# Edits to a nanobody against NADH dehydrogenase 1 alpha subcomplex subunit 2

The starting design is a 117-residue nanobody that lies across a helix and a strand of its target, NADH dehydrogenase [ubiquinone] 1 alpha subcomplex subunit 2 from Obtectomera. All structures and outcomes here are computed predictions, untested by experiment.

Target sequence: MSVRLGGALKELRIHLCQTSKQSAGVREFIQKNYVNIKKENPNFPILIRECSGIQPRVWARYDKGVESSTPLTNLGANDVLSAIKQLIK

Starting design: QVQLQESGGGLVQPGGSLRLSCAASGSISSFAEMGWYRQAPGKQRELVAAITSRGMLIYADSVKGRFTISRDNAKNTVYLQMNSLKPEDTAVYYCTALTDDRGREYWGQGTQVTVSS

Predicted complex (target, then binder):
């Protein structure tokens, strides 16, 4: 389950609600994968941002402030991983 | 600037317990994440446990069920309760904190944990 980060990609921000069902897959994804992703990408900034009641979304920031994002609402943890991989390719 | 100070390391027998503490000081009002890394001789640093600003708990598989991370936001302090310690837990343990603006990461100087009979 390798995730390679870097190059033109400068930052990932993962937004989620700490309690909602809509973010449950994002919470599971973090709990299962975050340690390994940090191990594989030790110098890459990944920000976990929690806010009550929001719909989950991941943001990728690139050179010159260019950003893209994808919603994560109601995805299971494996689909969250796939969505992040698709976003950053 | 943020300074992190660890305490609570030491020598313990297998099966024993230790509680690490890490106090953050400086002009930062909040962190997106605080946590603990460890580094054993000849190995890379690895994330052991982290706690997010709203209390999500994250653990390495090797410590699940044995270690518990917690946070006292009023004191800007993070704790690691380490139970059922094994010789493979022997390492220098580092406290970390990640700011919520651009993810600037701060590290303590480390505290030695040695699990040996």
């Amino acid at each position: 389950m390798s995730v390679r980060l870097g190059g033109a990609l400068k930052e990932l921000r993962i937004h989620l609600c700490q309690t909602s069902k809509q973010s449950a897959g994002v919470r599971e994804f973090i709990q299962k994968n975050y340690v390994n992703i940090k191990k594989e990408n030790p110098n890459f900034p990944i920000l976990i941002r929690e806010c009550s009641g929001i719909q989950p979304r991941v943001w990728a920031r690139y050179d010159k402030g260019v950003e893209s994002s994808t919603p994560l609402t109601n995805l299971g943890a494996n689909d969250v991983l796939s969505a992040i991989k698709q976003l950053i390719k | 600037q943020v300074q992190l100070q660890e305490s609570g390391g030491g020598l313990v027998q297998p099966g024993g317990s230790l509680r690490l503490s890490c106090a953050a000081s400086g002009s930062i009002s909040s962190f997106a994440e605080m946590g603990w890394y460890r580094q054993a001789p000849g190995k890379q640093r690895e994330l052991v446990a982290a706690i997010t600003s709203r209390g999500m708990l994250i653990y390495a598989d090797s410590v699940k069920g044995r270690f518990t991370i917690s946070r006292d936001n009023a004191k800007n302090t993070v704790y690691l309760q380490m139970n059922s310690l094994k010789p493979e837990d022997t390492a220098v343990y580092y406290c970390t904190a990640l700011t919520d603006d651009r993810g600037r990461e701060y590290w303590g100087q480390g505290t030695q944990v040695t699990v040996s009979s």

Numbering is sequential along each chain rather than by an antibody scheme. Target residues are labelled as such, and all others belong to the binder.

CDR2 spans the site, with M56, L57 and I58 on the helix around target I30, and T52 and R54 at target E50 on the strand. E33 of CDR1 and framework L47 meet target Y34, while CDR3 reaches target R49. This is the first working design.

## E33D+R54Y+L98I

E33 hydrogen-bonds to target Y34, and L98 in CDR3 grazes target I46. R54 lies against target Q18 and hydrogen-bonds to target E50 and S52. Summary for these edits: a large predicted setback. No reliable binding mode emerges, possibly because tyrosine removes a positive charge beside the acidic target E50.

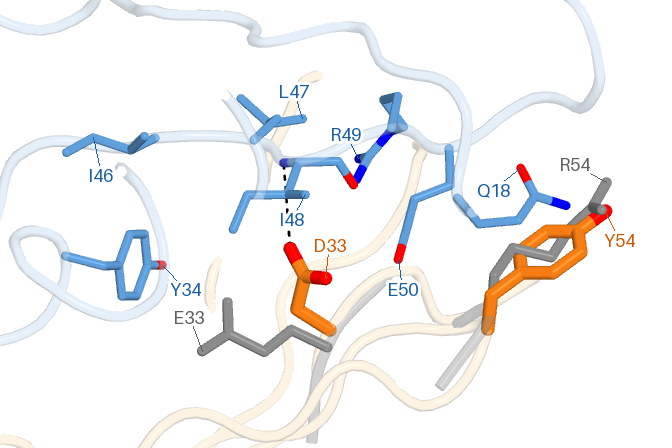
R54Y and E33D near target Q18, Y34 and E50, with old side chains gray, new ones orange and target residues blue. Each close-up shows one of several predicted models, with close polar atoms joined by dashes; a bond that most other predictions lack is treated as absent in the text.

## S53N+Y59H+L98F

S53, Y59 and L98 only brush target E50, V35 and I46, respectively. Flag on this design: a possible large affinity loss in the prediction. The binder cannot be placed with confidence, which such light contacts do not explain.

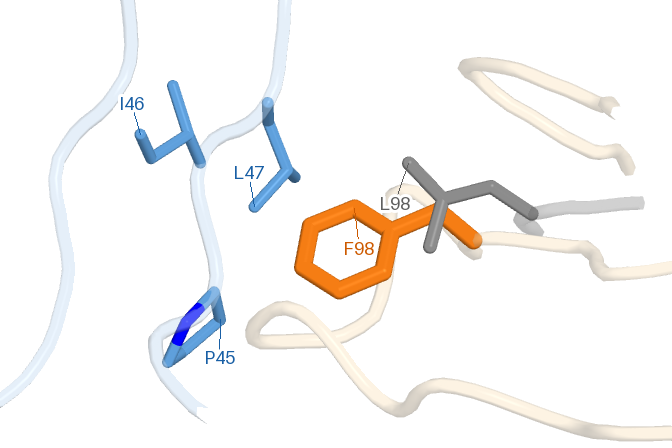
L98F near target P45, I46 and L47.

## E33R+I58V+D100V

E33 and I58 both rest on target Y34, with I58 also touching target I30. D100 makes a backbone hydrogen bond with target R49. In this variant, the modelled bond with the target is much weaker than in the working design. Its placement is uncertain; a charge reversal and a smaller hydrophobic side chain may together unsettle the helix contact.

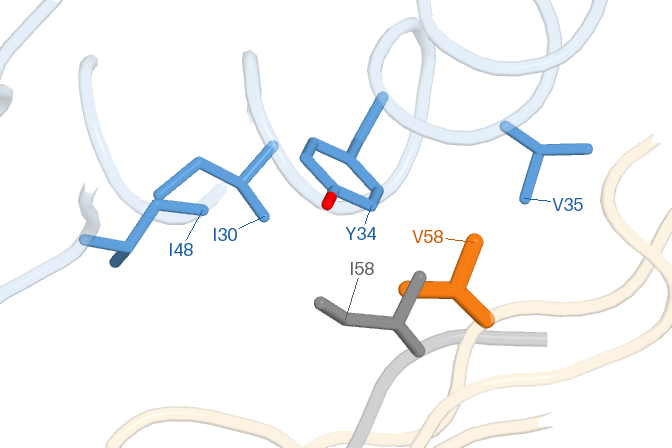
I58V near target I30, Y34, V35 and I48.

## R54V+G103W

R54 engages target Q18, E50 and S52, while G103 in CDR3 skims target L47. The pair is predicted to be strongly detrimental to binding. No dependable complex results. Valine lacks arginine's reach and charge, and tryptophan may not fit where glycine did.

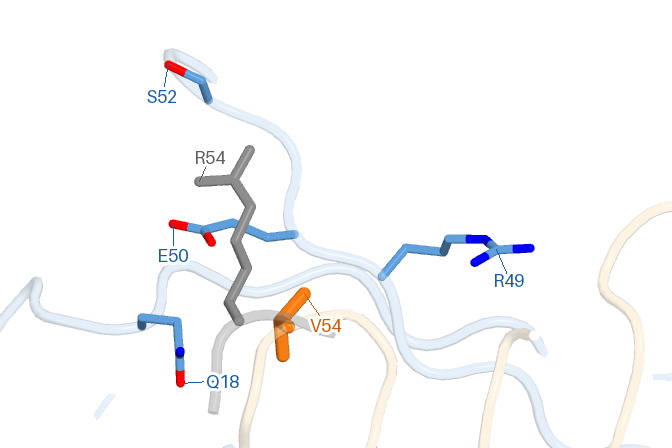
R54V near target Q18, E50 and S52.

## M56W+Y59L+R102K

M56 nestles against target R27, I30 and Q31, and Y59 grazes target V35. R102 forms a salt bridge with target E11 but sits near the like-charged target R13 and R61. The binder bearing these edits is predicted to underperform the working design by far.

W56 additionally reaches target L16, I48 and E50, L59 remains marginal, and K102 holds no lasting contact. The binder shifts, and R54 loses its hydrogen bonds and its contact with target Q18. The bulky indole may gain its contacts by displacing the loop.

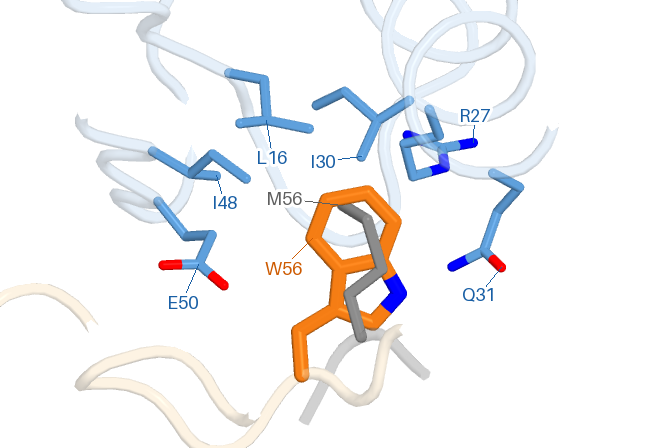
M56W near target L16, R27, I30, Q31, I48 and E50.

## E33T+I58M+Y59S

E33 hydrogen-bonds to target Y34, I58 covers target I30 and Y34, and Y59 brushes target V35. Note on these edits: predicted affinity stays about as it is.

T33 gives up the hydrogen bond, S59 stays peripheral, and L57 loses its backbone bond with target Q31. However, M58 extends to target I48 and framework L47 gains target K38, so added packing may offset the lost bonds. The starting design remains the working design.

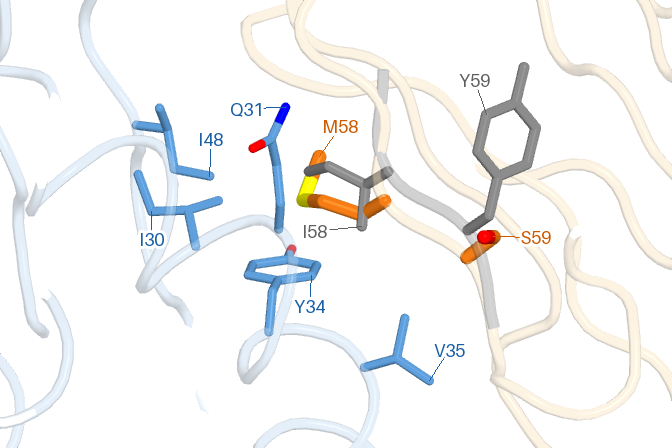
I58M and Y59S near target I30, Y34, V35 and I48.

## R54N+I58M+R102Y

R54 bonds with target E50 and S52, I58 lies on target I30 and Y34, and R102 pairs with target E11. Summary for these edits: a predicted setback.

M58 again reaches target I48 and framework L47 meets target K38, but T52 leaves target I48 and L57 loses its backbone bond. N54 merely rests against target E50, and Y102 only skims target L47. Since I58M also appears in a neutral design, the arginine replacements are the likelier cause.

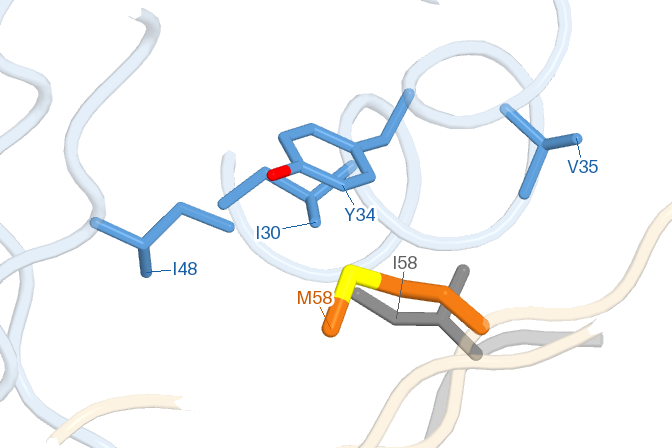
I58M near target I30, Y34, V35 and I48.

## G55Q+M56L+D100I

G55 grazes target E50, M56 sits against target R27, I30 and Q31, and D100 bonds through the backbone with target R49. Flag on this design: a possible affinity gain in the prediction.

All three positions keep the same partners, so the contacts do not explain the gain. Leucine may fill the helix site with less flexibility than methionine, but no edit is isolated. This becomes the working design.

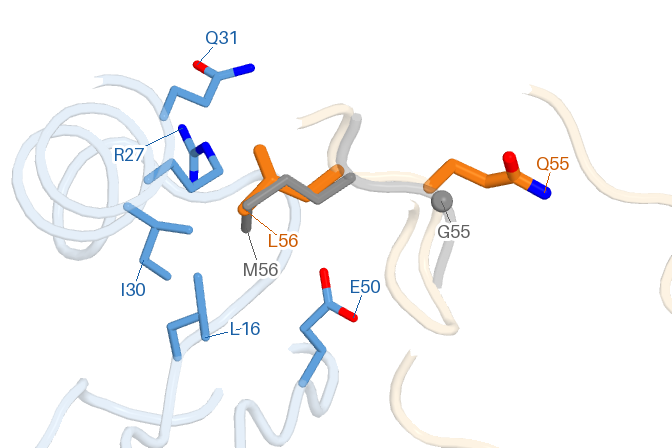
M56L and G55Q near target R27, I30, Q31 and E50.

## R54H+D101E

R54 contacts target Q18, E50 and S52, and D101 makes a backbone hydrogen bond with target R49. In this variant, the modelled bond with the target is much weaker than in the working design.

H54 retains target Q18 and E50 but loses the hydrogen bond to target S52, and E101 has no stable partner. The shorter, largely neutral histidine probably replaces arginine only in part.

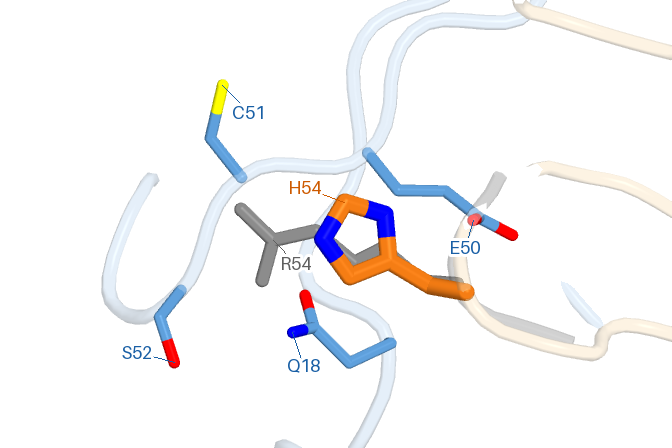
R54H near target Q18, E50 and S52.

## S53I+I100W+D101A

In the working design, S53 hydrogen-bonds to target E50, while I100 and D101 make backbone bonds with target R49. These edits are predicted to be strongly detrimental to binding. The binder finds no convincing position, perhaps because isoleucine removes a hydroxyl beside target E50 while tryptophan crowds the strand.

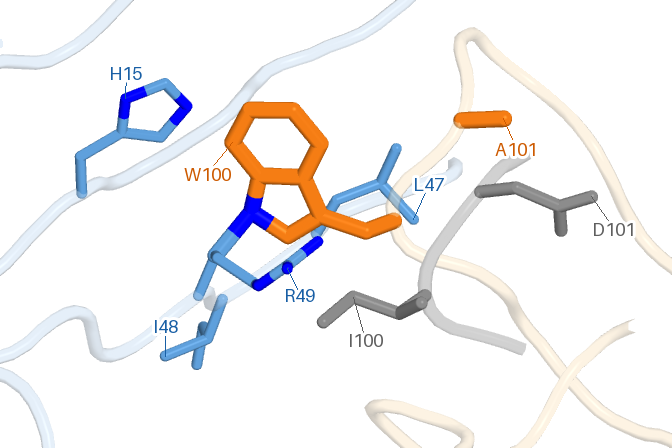
I100W and D101A near target H15, L47 and R49.

## T52E+S53H+L56G

T52 touches target I48 and, like S53, hydrogen-bonds to target E50. L56 lies against target R27, I30 and Q31. The binder bearing these edits is predicted to fall far short of the working design. Its orientation is unresolved. Glutamate may repel target E50, and glycine leaves no side chain to meet the helix.

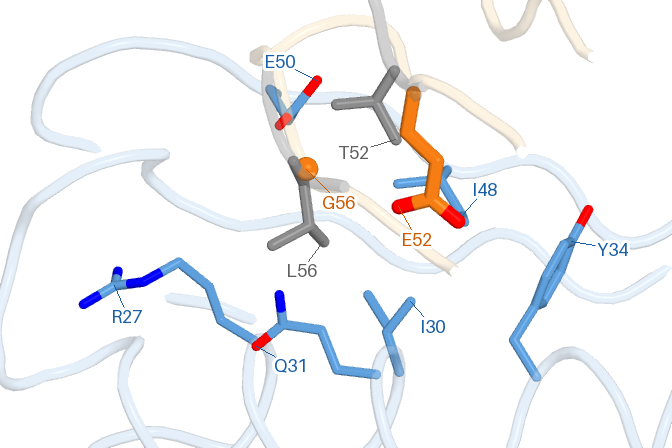
T52E and L56G, overlaid on the earlier design's pose, near target I30, I48 and E50.

## R54N+L56W

R54 holds target E50 and S52, and L56 fits against the helix at target I30. Note on this pair: predicted affinity weakens sharply. No trustworthy pose is found. Both substitutions appear in earlier setbacks, consistent with lost charge at 54 and excess bulk at 56.

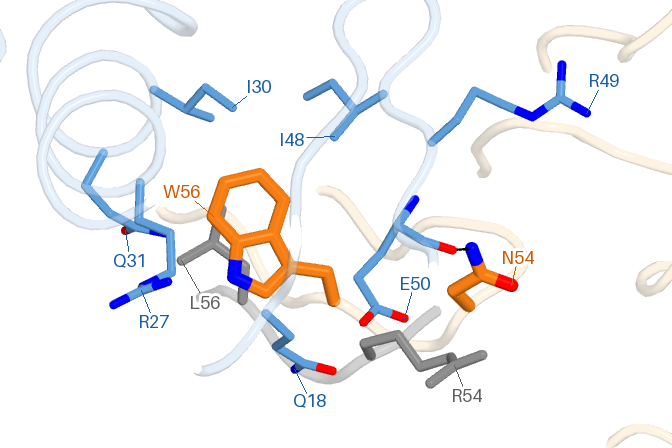
L56W and R54N near target Q18, R27, I30 and E50.

## R54N+L98D

R54 engages target Q18, E50 and S52, whereas L98 only brushes target I46. Summary for this pair: a large predicted setback. The complex is poorly defined. Besides losing the arginine, the design puts a charge near a hydrophobic target residue, which may be costly.

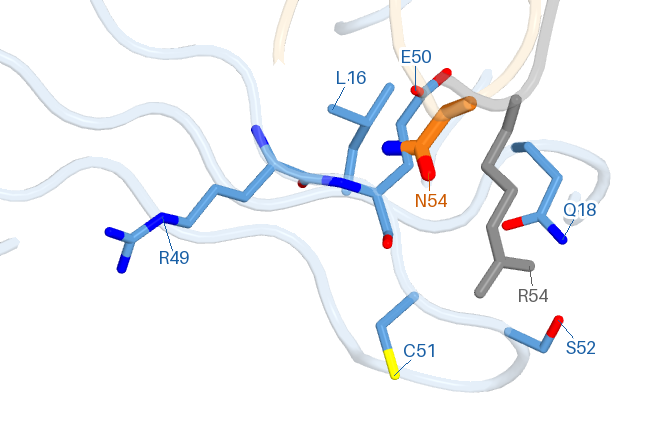
R54N, overlaid on the earlier design's pose, near target Q18, E50 and S52.

## L56V+I58L

L56 and I58 flank target I30, with L56 also meeting target R27 and Q31, and I58 meeting target Y34. Flag on this design: a possible large affinity loss in the prediction. No reliable placement emerges. Both edits preserve hydrophobicity, suggesting that length and branching also matter here.

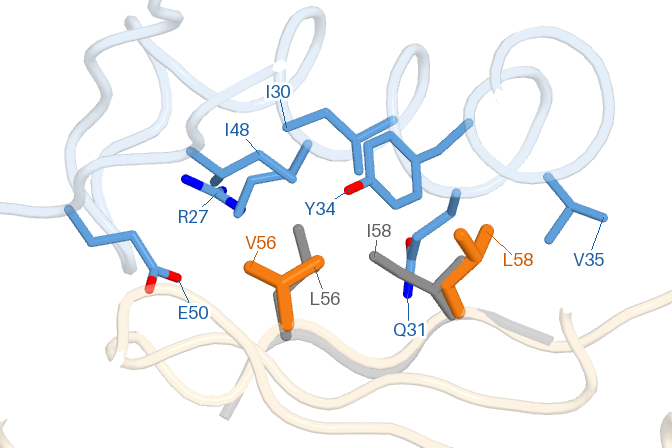
I58L and L56V, overlaid on the earlier design's pose, near target R27, I30 and Y34.

## E33D+L57M+I58F

E33 and I58 share target Y34, and L57 makes a backbone hydrogen bond with target Q31. In this variant, the modelled bond with the target is much weaker than in the working design. The binding mode is uncertain; a rigid phenyl ring may fit poorly between target I30 and Y34.

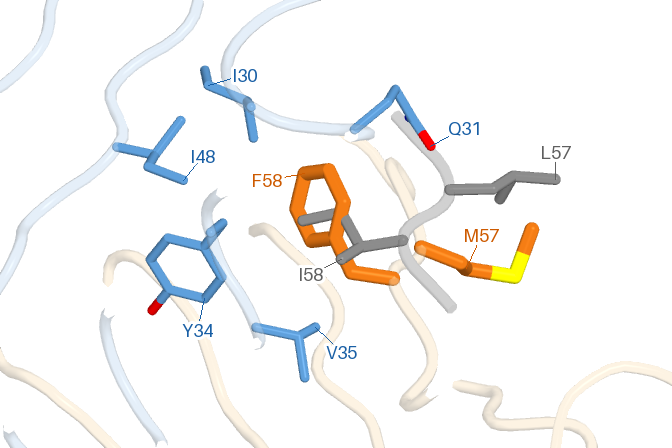
I58F and L57M near target I30, Q31 and Y34.

## R54Y+Y59F

R54 bonds with target E50 and S52, while Y59 grazes target V35. The pair is predicted to be strongly detrimental to binding, and the binder is not confidently positioned. Y59F removes only a hydroxyl, and a neutral design carries serine there, so R54Y is the likelier cause.

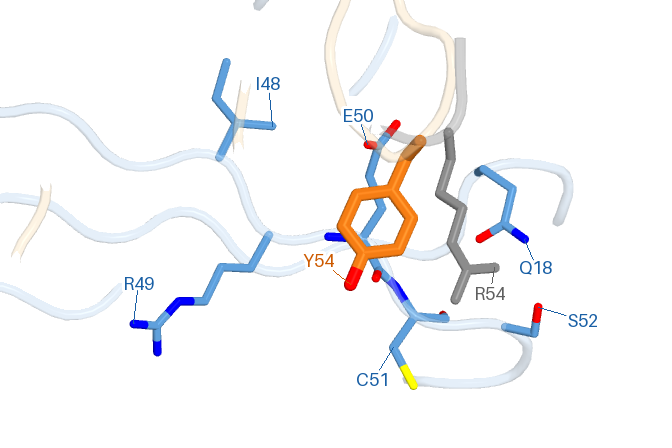
R54Y, overlaid on the earlier design's pose, near target Q18, E50 and S52.

## A32L+Q55G

A32 in CDR1 lightly touches target L47 and I48, and Q55 skims target E50. Q55G restores the starting residue. The binder bearing these edits is predicted to outperform the working design.

L32 now lies against target L47 and R49, while G55 stays marginal. T52 loses its packing against target E50, and I100 and D101 lose their backbone bonds with target R49. New hydrophobic contact on the strand may outweigh these losses, although the restored glycine could also help. Both edits are kept.

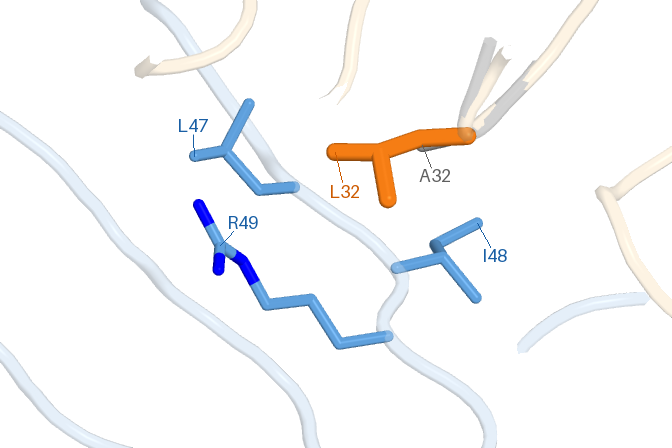
A32L near target L47, I48 and R49.

## The final design

The best design overall is the starting sequence with A32L+M56L+D100I. It is predicted to bind far better than the start, with a confidently modelled interface.

Final sequence: QVQLQESGGGLVQPGGSLRLSCAASGSISSFLEMGWYRQAPGKQRELVAAITSRGLLIYADSVKGRFTISRDNAKNTVYLQMNSLKPEDTAVYYCTALTIDRGREYWGQGTQVTVSS

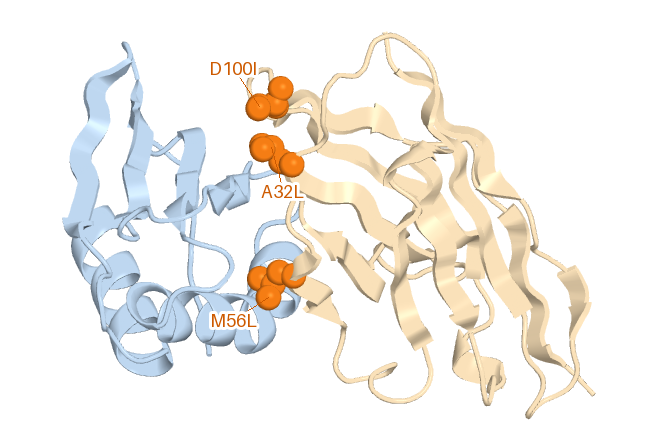
The final complex, with the target pale blue, the binder pale orange and side chains that differ from the start as orange spheres.

## What this target wants from a binder

The predictions favor a CDR2 that is polar toward the strand and aliphatic toward the helix. Target E50 is best met by small hydroxyl side chains at 52 and 53 and arginine at 54, which also reaches target Q18 and S52. Every design replacing R54 scores a predicted loss, though always alongside other edits.

On the helix around target I30 and Y34, the predictions favor leucine at 56 and isoleucine at 58, with methionine apparently tolerated at either. E33, framework L47 and the L57 backbone complete this contact, although the E33 hydrogen bond seems dispensable. Leucine at 32 appears to suit target L47 and R49, whereas the CDR3 backbone bonds are absent from the final design.

The predictions argue against negative charge beside target E50, aromatic rings at 56 or 58, and shortened side chains at those two positions. Extra contacts are not expected to help if they displace CDR2 from its hydrogen bonds.